# Nanobody against a Paracoccaceae phage tail protein: a design review

The target is a phage tail protein from Paracoccaceae, and the sequence used may be only one domain of it. Structures and binding outcomes alike are computed here; nothing has been measured.

Target sequence: MKRSLMRWALTLEGPVSVPDGAGGAIAGWQARGVVHASLEPLTGREALAGAAGVSRVPYRIIVAAAPEGAPSRPGPRDRFRHGTRVFEILAVSAVGAAGQFLECRAIEEVTV

The binder is a nanobody of 126 residues, numbered sequentially along the chain shown.

Starting design: QVQLQESGGGLVQAGGSLTLSCAVSGLDFRYSVMGWFRQAPGKEREFVAAIFTSSGSTYYTDSVKGRFTISRDNAKNTVFLQMNSLKPEDTAVYYCAAQRPRSGIAVSKPEDYAYWGQGTQVTVSS

Backbone model:
């Protein structure tokens, strides 16, 4: 399996609290940059059941490990976007012999 | 070094219009949260509007919704506030502000903005 090719350009988005119009707040999403990633669905795992007609598909997303504090470094409250596709980050860990990559475990909701 | 410079304030009659501008340098304007705040004498600094410069998504405090429009020009690193149907209660010093990229921030809280302009006075006479 060839995992070293980072051919997907994904927008990294961070949450920002915005007004919901009812005196409360909801998450808005501000882009922090574009990262190049390998984007691998976790095959052999069927979608996690959600609401009827919606699947939650797990992904392993690998990016270069930007420095701590850099705007382009993914965190567990962030998400990736590719066009209309959204990948919610659940966990981030350093991988590679020198920690030069980040593995982001993510979920995409897909209408089925 | 981040610099924010407001312009376009002045005296206007109630019902009139003004456009404020904020020139921005020293940050990556393409990926910024920009806001306008205002402060009337003796009052706390109040959120007016915010824009996500990448997407163009906008947010407003209720008292200005439908009257004010925040916009940006990414080629000029500039944020605008178009103020229409001005009322005497809109009289304030208006400040442009920018957030530092981070988690756990809100568009409406002044303490979540790291960079501030010097302010421009808007005065609405009856």
């Amino acid at each position: 399996m060839k995992r070293s090719l980072m051919r997907w350009a994904l927008t990294l988005e961070g949450p920002v609290s915005v007004p919901d119009g009812a005196g409360g707040a909801i998450a808005g999403w501000q882009a922090r940059g574009v990262v190049h990633a390998s984007l691998e669905p976790l095959t052999g795992r069927e979608a996690l059941a959600g609401a009827a007609g919606v699947s939650r598909v797990p992904y392993r997303i690998i990016v270069a490990a930007a420095p701590e504090g850099a705007p382009s470094r993914p965190g567990p409250r962030d998400r990736f976007r590719h066009g209309t596709r959204v990948f919610e980050i659940l966990a981030v860990s350093a991988v590679g012999a020198a920690g030069q990559f980040l593995e982001c475990r993510a979920i995409e909701e897909v209408t089925v | 070094q981040v610099q924010l410079q407001e312009s376009g304030g002045g005296l206007v009659q109630a019902g009139g219009s003004l456009t404020l501008s904020c020139a921005v340098s020293g940050l990556d304007f393409r990926y910024s949260v920009m806001g306008w705040f205002r402060q009337a004498p003796g009052k706390e600094r109040e959120f007016v509007a915010a824009i996500f410069t990448s997407s163009g998504s906008t947010y407003y405090t209720d008292s200005v919704k439908g009257r004010f429009t925040i916009s940006r020009d990414n080629a000029k690193n500039t944020v605008f506030l178009q103020m229409n149907s001005l009322k005497p209660e809109d009289t304030a010093v208006y400040y442009c502000a920018a957030q530092r990229p981070r988690s756990g921030i809100a568009v409406s809280k002044p303490e979540d903005y790291a960079y501030w302009g010097q302010g421009t006075q808007v005065t609405v006479s009856s």

The site is mostly two stretches of target strand, G14 to P19 and W29 to V34, with loop residues such as P71 at the edge. It offers small hydrophobic side chains, exposed backbone and a few polar groups, notably Q30 and R32. In the starting model, CDR1 covers Q30 to G33 through Y31, S32 and V33. CDR2 reaches V16 and the G28 to Q30 stretch with F52, and V18 and P19 with Y59. In CDR3, P101 meets P71, while I105 and V107 pair backbone to backbone with S17.

Each round changes the current best design, called the reference.

## Round 1: F52L

F52L, in CDR2, is worth a look, because it is predicted to improve binding to the target. It becomes the reference. F52 lies across target V16, G28, W29 and Q30; L52 keeps only V16. Meanwhile the side chain of binder S54 gains hydrogen bonds to Q30 and to the backbone of A31, and V107 now touches V16. Perhaps the smaller leucine lets these neighbors settle better, repaying the lost aromatic contact.

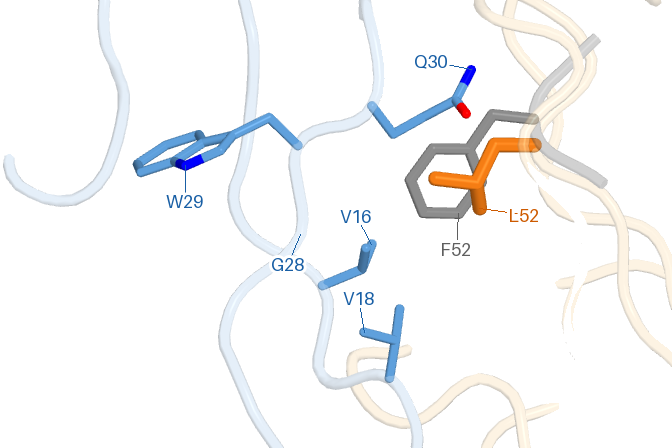
F52L in close-up, with the old side chain in gray, the new one in orange and target residues V16, V18, G28, W29 and Q30 in blue. Here and below, any dashes link polar atoms that lie close in one sampled model; the discussion ignores those that don't recur across predictions.

## Round 2: T53G

Quick pass on T53G, also in CDR2: it seems to hurt predicted binding badly, so the reference stands. T53 merely grazes Q30. G53 makes a backbone hydrogen bond to Q30, and so does Y31, but S54 loses its bonds to Q30 and A31. Glycine has no side chain and leaves the loop more flexible, which may be why S54 is no longer held in place.

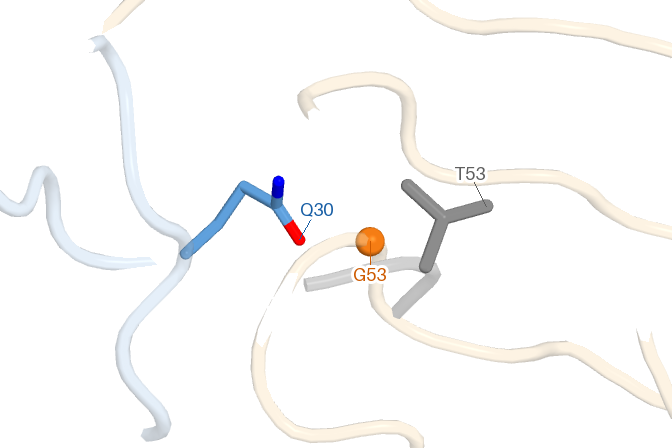
T53G in close-up, with target residue Q30.

## Round 3: Y59H

Of the two, the reference and the Y59H variant, the better predicted binder of the target is the reference, which is kept. Y59, in CDR2, rests against V18 and P19 on the target. H59 holds V18 but loses P19. Histidine's ring is smaller and more polar than tyrosine's, probably a poorer match for this hydrophobic pair.

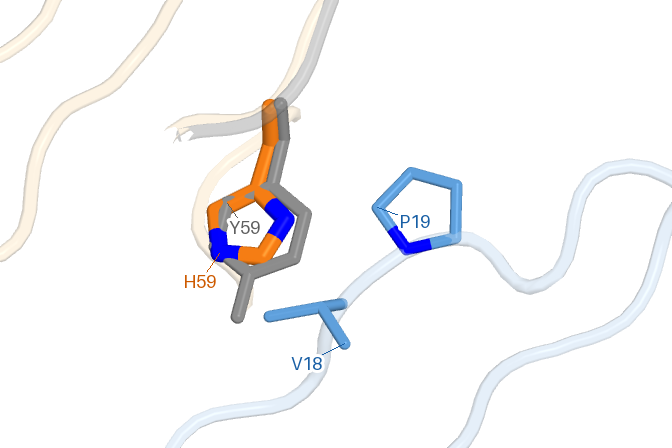
Y59H in close-up, with target residues V18 and P19.

## Round 4: S54D

Judged against the reference, S54D confers diminished predicted binding to the target, and it is dropped. The side chain of S54 in CDR2 bonds to Q30 and to the backbone of A31. D54 makes neither bond and simply sits against A31. Aspartate is larger and negatively charged, so it is likely a poor stand-in for a small neutral hydroxyl here.

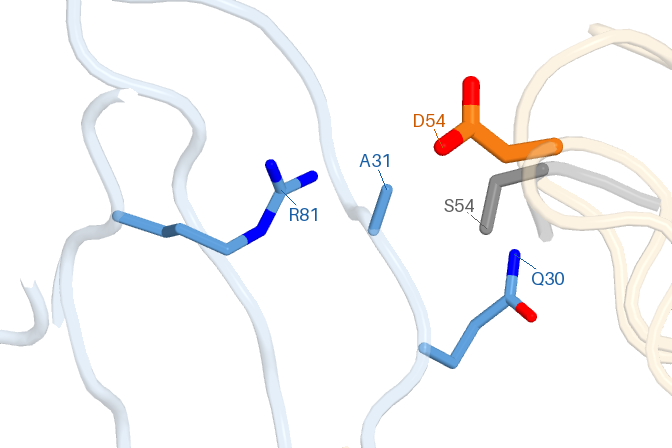
S54D in close-up, with target residues Q30, A31 and R81.

## Round 5: L52I

Against the target, the L52I variant is predicted to perform worse than the reference, which still carries L52. The leucine sits on V16; I52 leaves V16 and leans on Q30 instead, while Y31 gains a backbone hydrogen bond to Q30. The two side chains are equally greasy but branch at different points, so shape rather than polarity is the likelier cause.

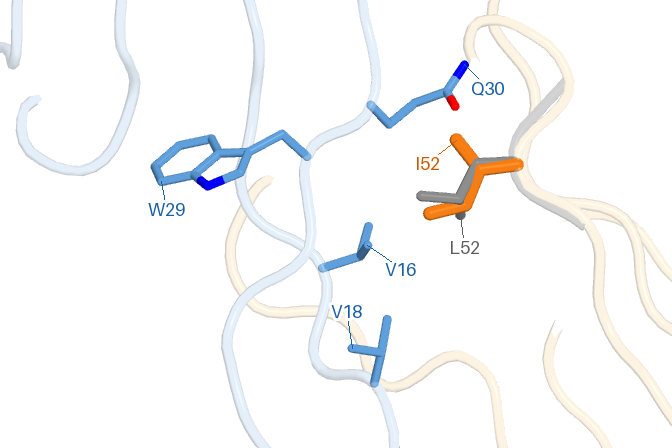
L52I in close-up, with target residues V16, V18, W29 and Q30.

## Round 6: V107Q

V107Q, in CDR3, is worth a look, because it is predicted to impair binding to the target severely. The reference is unchanged. V107 nestles against V16 and V18 and pairs its backbone with that of S17. With Q107 the model gives no placement reliable enough to read contacts from. A plausible reason is that a longer, polar side chain fits badly among hydrophobic residues.

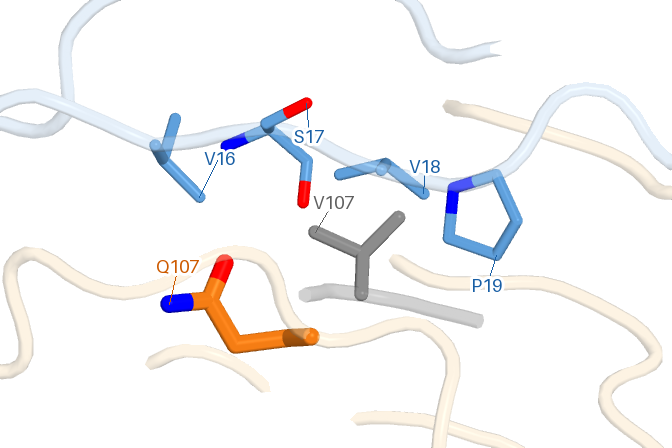
V107Q in close-up, with target residues V16, S17, V18 and P19.

## Round 7: I105Q

Quick pass on I105Q, in CDR3: it seems to help predicted binding by a large margin, and it joins F52L in the reference. The backbone pairing with S17 is the same before and after. Elsewhere, T53 gains a backbone hydrogen bond to Q30 and P101 reaches R32, while V107 lets go of V16. The isoleucine side chain had no packing partner in the previous reference, so a polar one may simply suit the spot better. The contacts alone don't account for so large a gain.

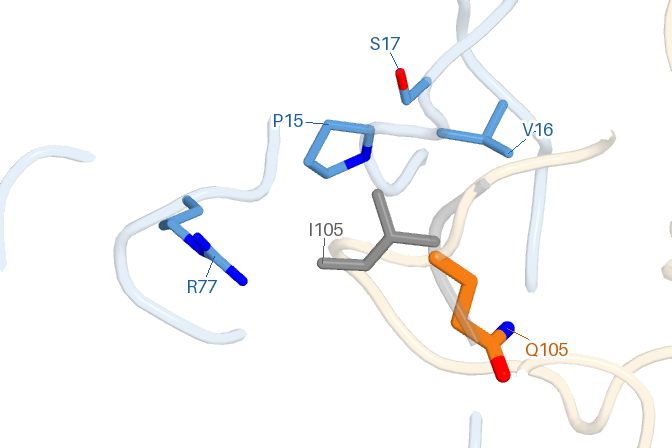
I105Q in close-up, with target residues P15, V16, S17 and R77.

## Round 8: A106L

Of the two, the reference and the A106L variant, the better predicted binder of the target is the reference, which carries on. A106, in CDR3, has only marginal contact with V16 and S17. L106 covers S17, V18 and P19, V107 regains V16, and S108 meets P19, yet Y59 loses P19. The bulkier leucine may be crowding Y59 out, so more contact here doesn't mean better predicted binding.

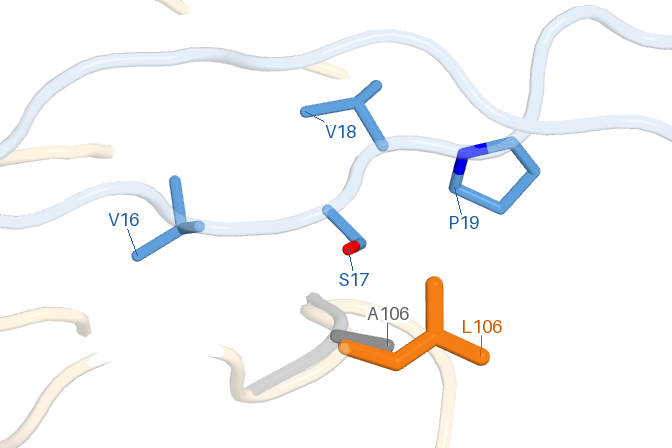
A106L in close-up, with target residues V16, S17, V18 and P19.

## Round 9: Y59W

Judged against the reference, Y59W confers diminished predicted binding to the target, so Y59 stays. Tyrosine touches V18 and P19; W59 keeps V18 but trades P19 for A27. L52 now meets Q30 and V107 meets V16, while T53 loses its backbone bond to Q30. Tryptophan's greater size probably forces this rearrangement.

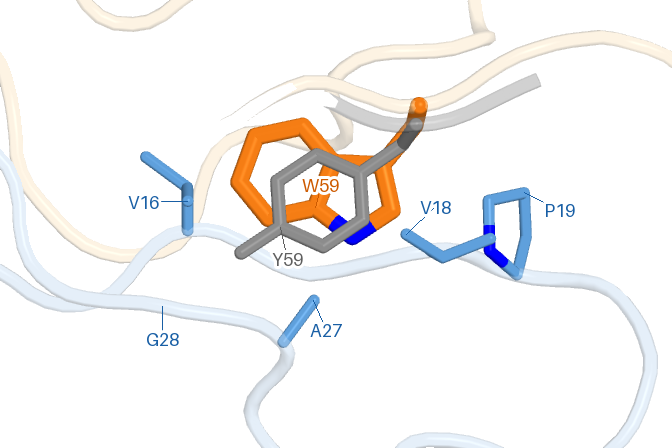
Y59W in close-up, with target residues V16, V18, P19, A27 and G28.

## Round 10: A106S

Against the target, the A106S variant is predicted to perform worse than the reference, which keeps A106. The alanine brushes V16 and S17; S106 brushes S17 alone. Serine adds just one polar hydroxyl, and so small a change in contact doesn't explain the drop.

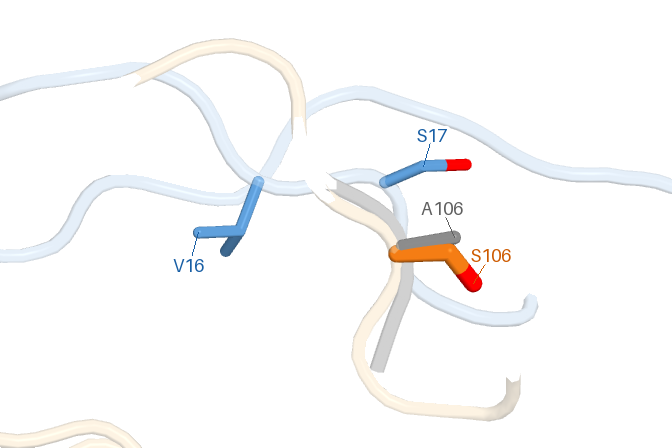
A106S in close-up, with target residues V16 and S17.

## Round 11: L52F

L52F is worth a look, because it doesn't move predicted binding to the target. The reference keeps L52. F52 spreads over V16, V18, G28, W29 and Q30, where leucine meets only V16. In exchange, T53 loses its backbone bond to Q30, and S54 loses its bond to and packing on A31. The larger aromatic surface may roughly pay for those losses.

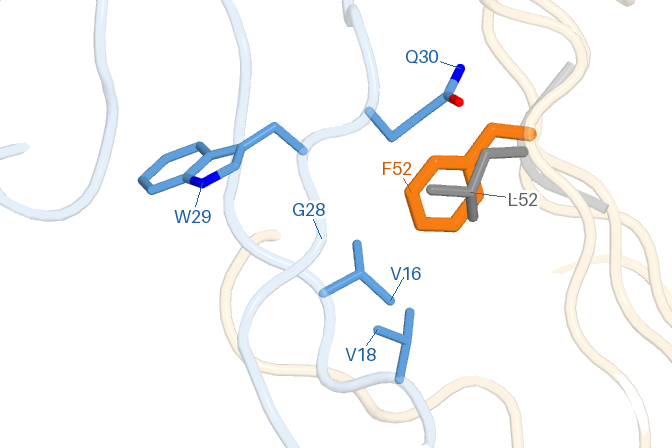
L52F in close-up, with target residues V16, V18, G28, W29 and Q30.

## Round 12: Y31W

Quick pass on Y31W, in CDR1: it seems neutral for predicted binding, and the reference stays put. Both Y31 and W31 lie against A31, R32 and G33 of the target. One large aromatic ring system appears to do the job of the other.

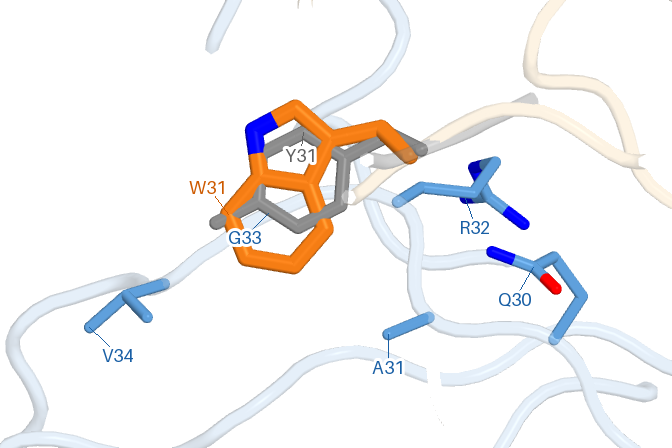
Y31W in close-up, with target residues Q30, A31, R32, G33 and V34.

## Round 13: Y31F

Of the two, the reference and the Y31F variant, the better predicted binder of the target is neither; Y31 is retained. F31 keeps the contacts with A31, R32 and G33. Phenylalanine is tyrosine without the hydroxyl, so that group is probably dispensable here.

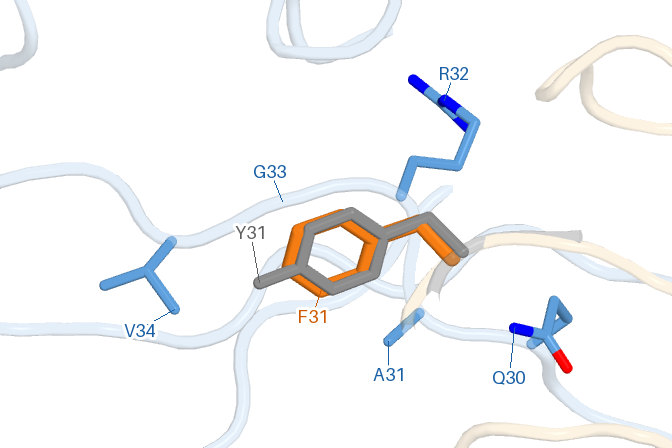
Y31F in close-up, with target residues Q30, A31, R32, G33 and V34.

## Round 14: V107A

Judged against the reference, V107A confers no change in predicted binding to the target, and V107 remains. A107 gives up packing on V18 but keeps the backbone pairing with S17. F47 picks up P19 and L52 picks up G28, while P101 loses R32. A small nonpolar side chain seems to be enough at this position.

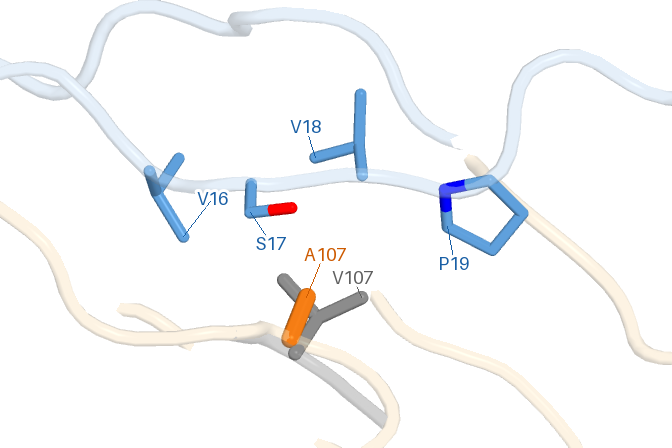
V107A in close-up, with target residues V16, S17, V18 and P19.

## Round 15: P101I

Against the target, the P101I variant is predicted to perform far worse than the reference, which keeps its proline. P101, in CDR3, sits against R32 and P71. For I101 the model offers no dependable placement, so its contacts can't be compared. Isoleucine lacks proline's rigid ring, and a less restrained loop is one possible cause.

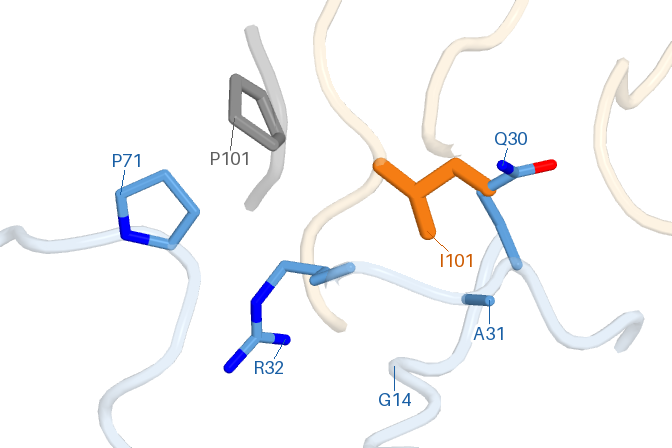
P101I in close-up, with the variant laid onto the earlier design's pose and target residues G14, Q30, A31, R32 and P71.

## Round 16: T53S

T53S is worth a look, because it is predicted to impair binding to the target. The reference keeps T53. S53 retains the backbone bond to Q30 and adds one from its side chain, and Y31 gains a backbone bond there too. But S54 loses all its contacts with Q30 and A31. Serine is smaller than threonine, lacking a methyl group, and may hold the neighboring S54 less well.

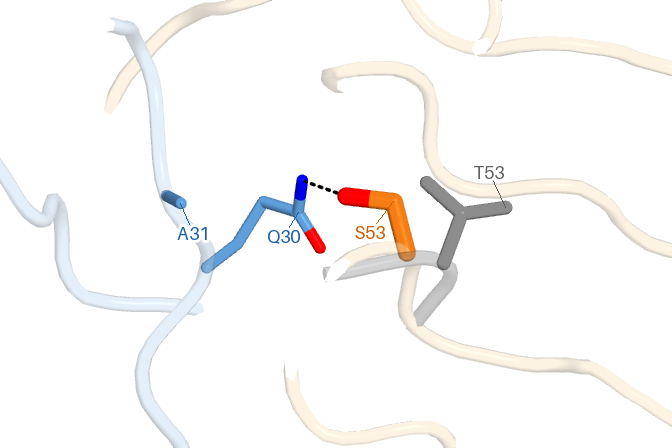
T53S in close-up, with target residues Q30 and A31.

## The design that stands

The best design is the start plus F52L and I105Q, with predicted binding far better than the start's.

Final design: QVQLQESGGGLVQAGGSLTLSCAVSGLDFRYSVMGWFRQAPGKEREFVAAILTSSGSTYYTDSVKGRFTISRDNAKNTVFLQMNSLKPEDTAVYYCAAQRPRSGQAVSKPEDYAYWGQGTQVTVSS

Its modelled interface is confident. Beyond the contacts already described, S103 packs on P15 and bonds through its side chain to R32 and D78, and G104 pairs backbone to backbone with P15.

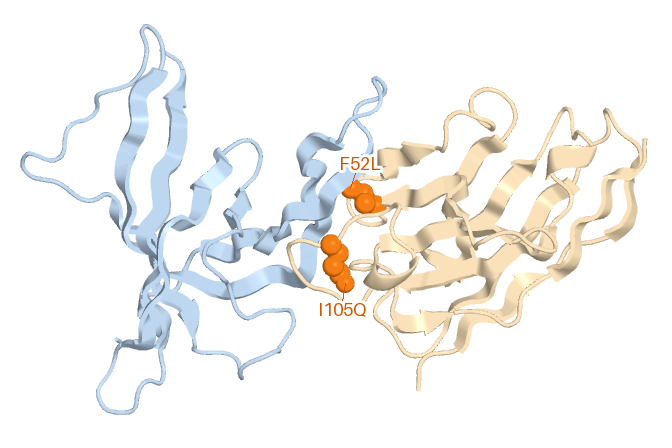
The whole final complex, with the target in pale blue, the binder in pale orange and the side chains that differ from the start as orange spheres.

## What this target wants from a binder

The predictions favor a CDR3 that pairs its backbone with P15 and S17. At 107 they favor a small nonpolar side chain, valine or alanine, over glutamine. At 105 glutamine is strongly preferred to isoleucine, though no other polar residue was tried. Position 106 is best left as alanine, since both leucine and serine cost predicted binding, and P101 is best kept against R32 and P71.

In CDR2, Y59 suits V18 and P19; histidine and tryptophan both lose P19 and both fare worse. Position 52 wants a side chain that stays on V16. Leucine does, isoleucine doesn't, and phenylalanine is worse than leucine in the starting design but equal to it once Q105 is present. Serine at 54 is favored over aspartate for its bonds to Q30 and A31. Threonine at 53 seems to support it, since S54 loses those bonds with either glycine or serine there.

In CDR1, position 31 needs an aromatic ring over A31, R32 and G33, and tyrosine, tryptophan and phenylalanine serve about equally; nothing non-aromatic was tried. Above all, the predictions warn against judging a swap by its own new contacts: several that gained some still lost predicted binding, often as a neighbor let go.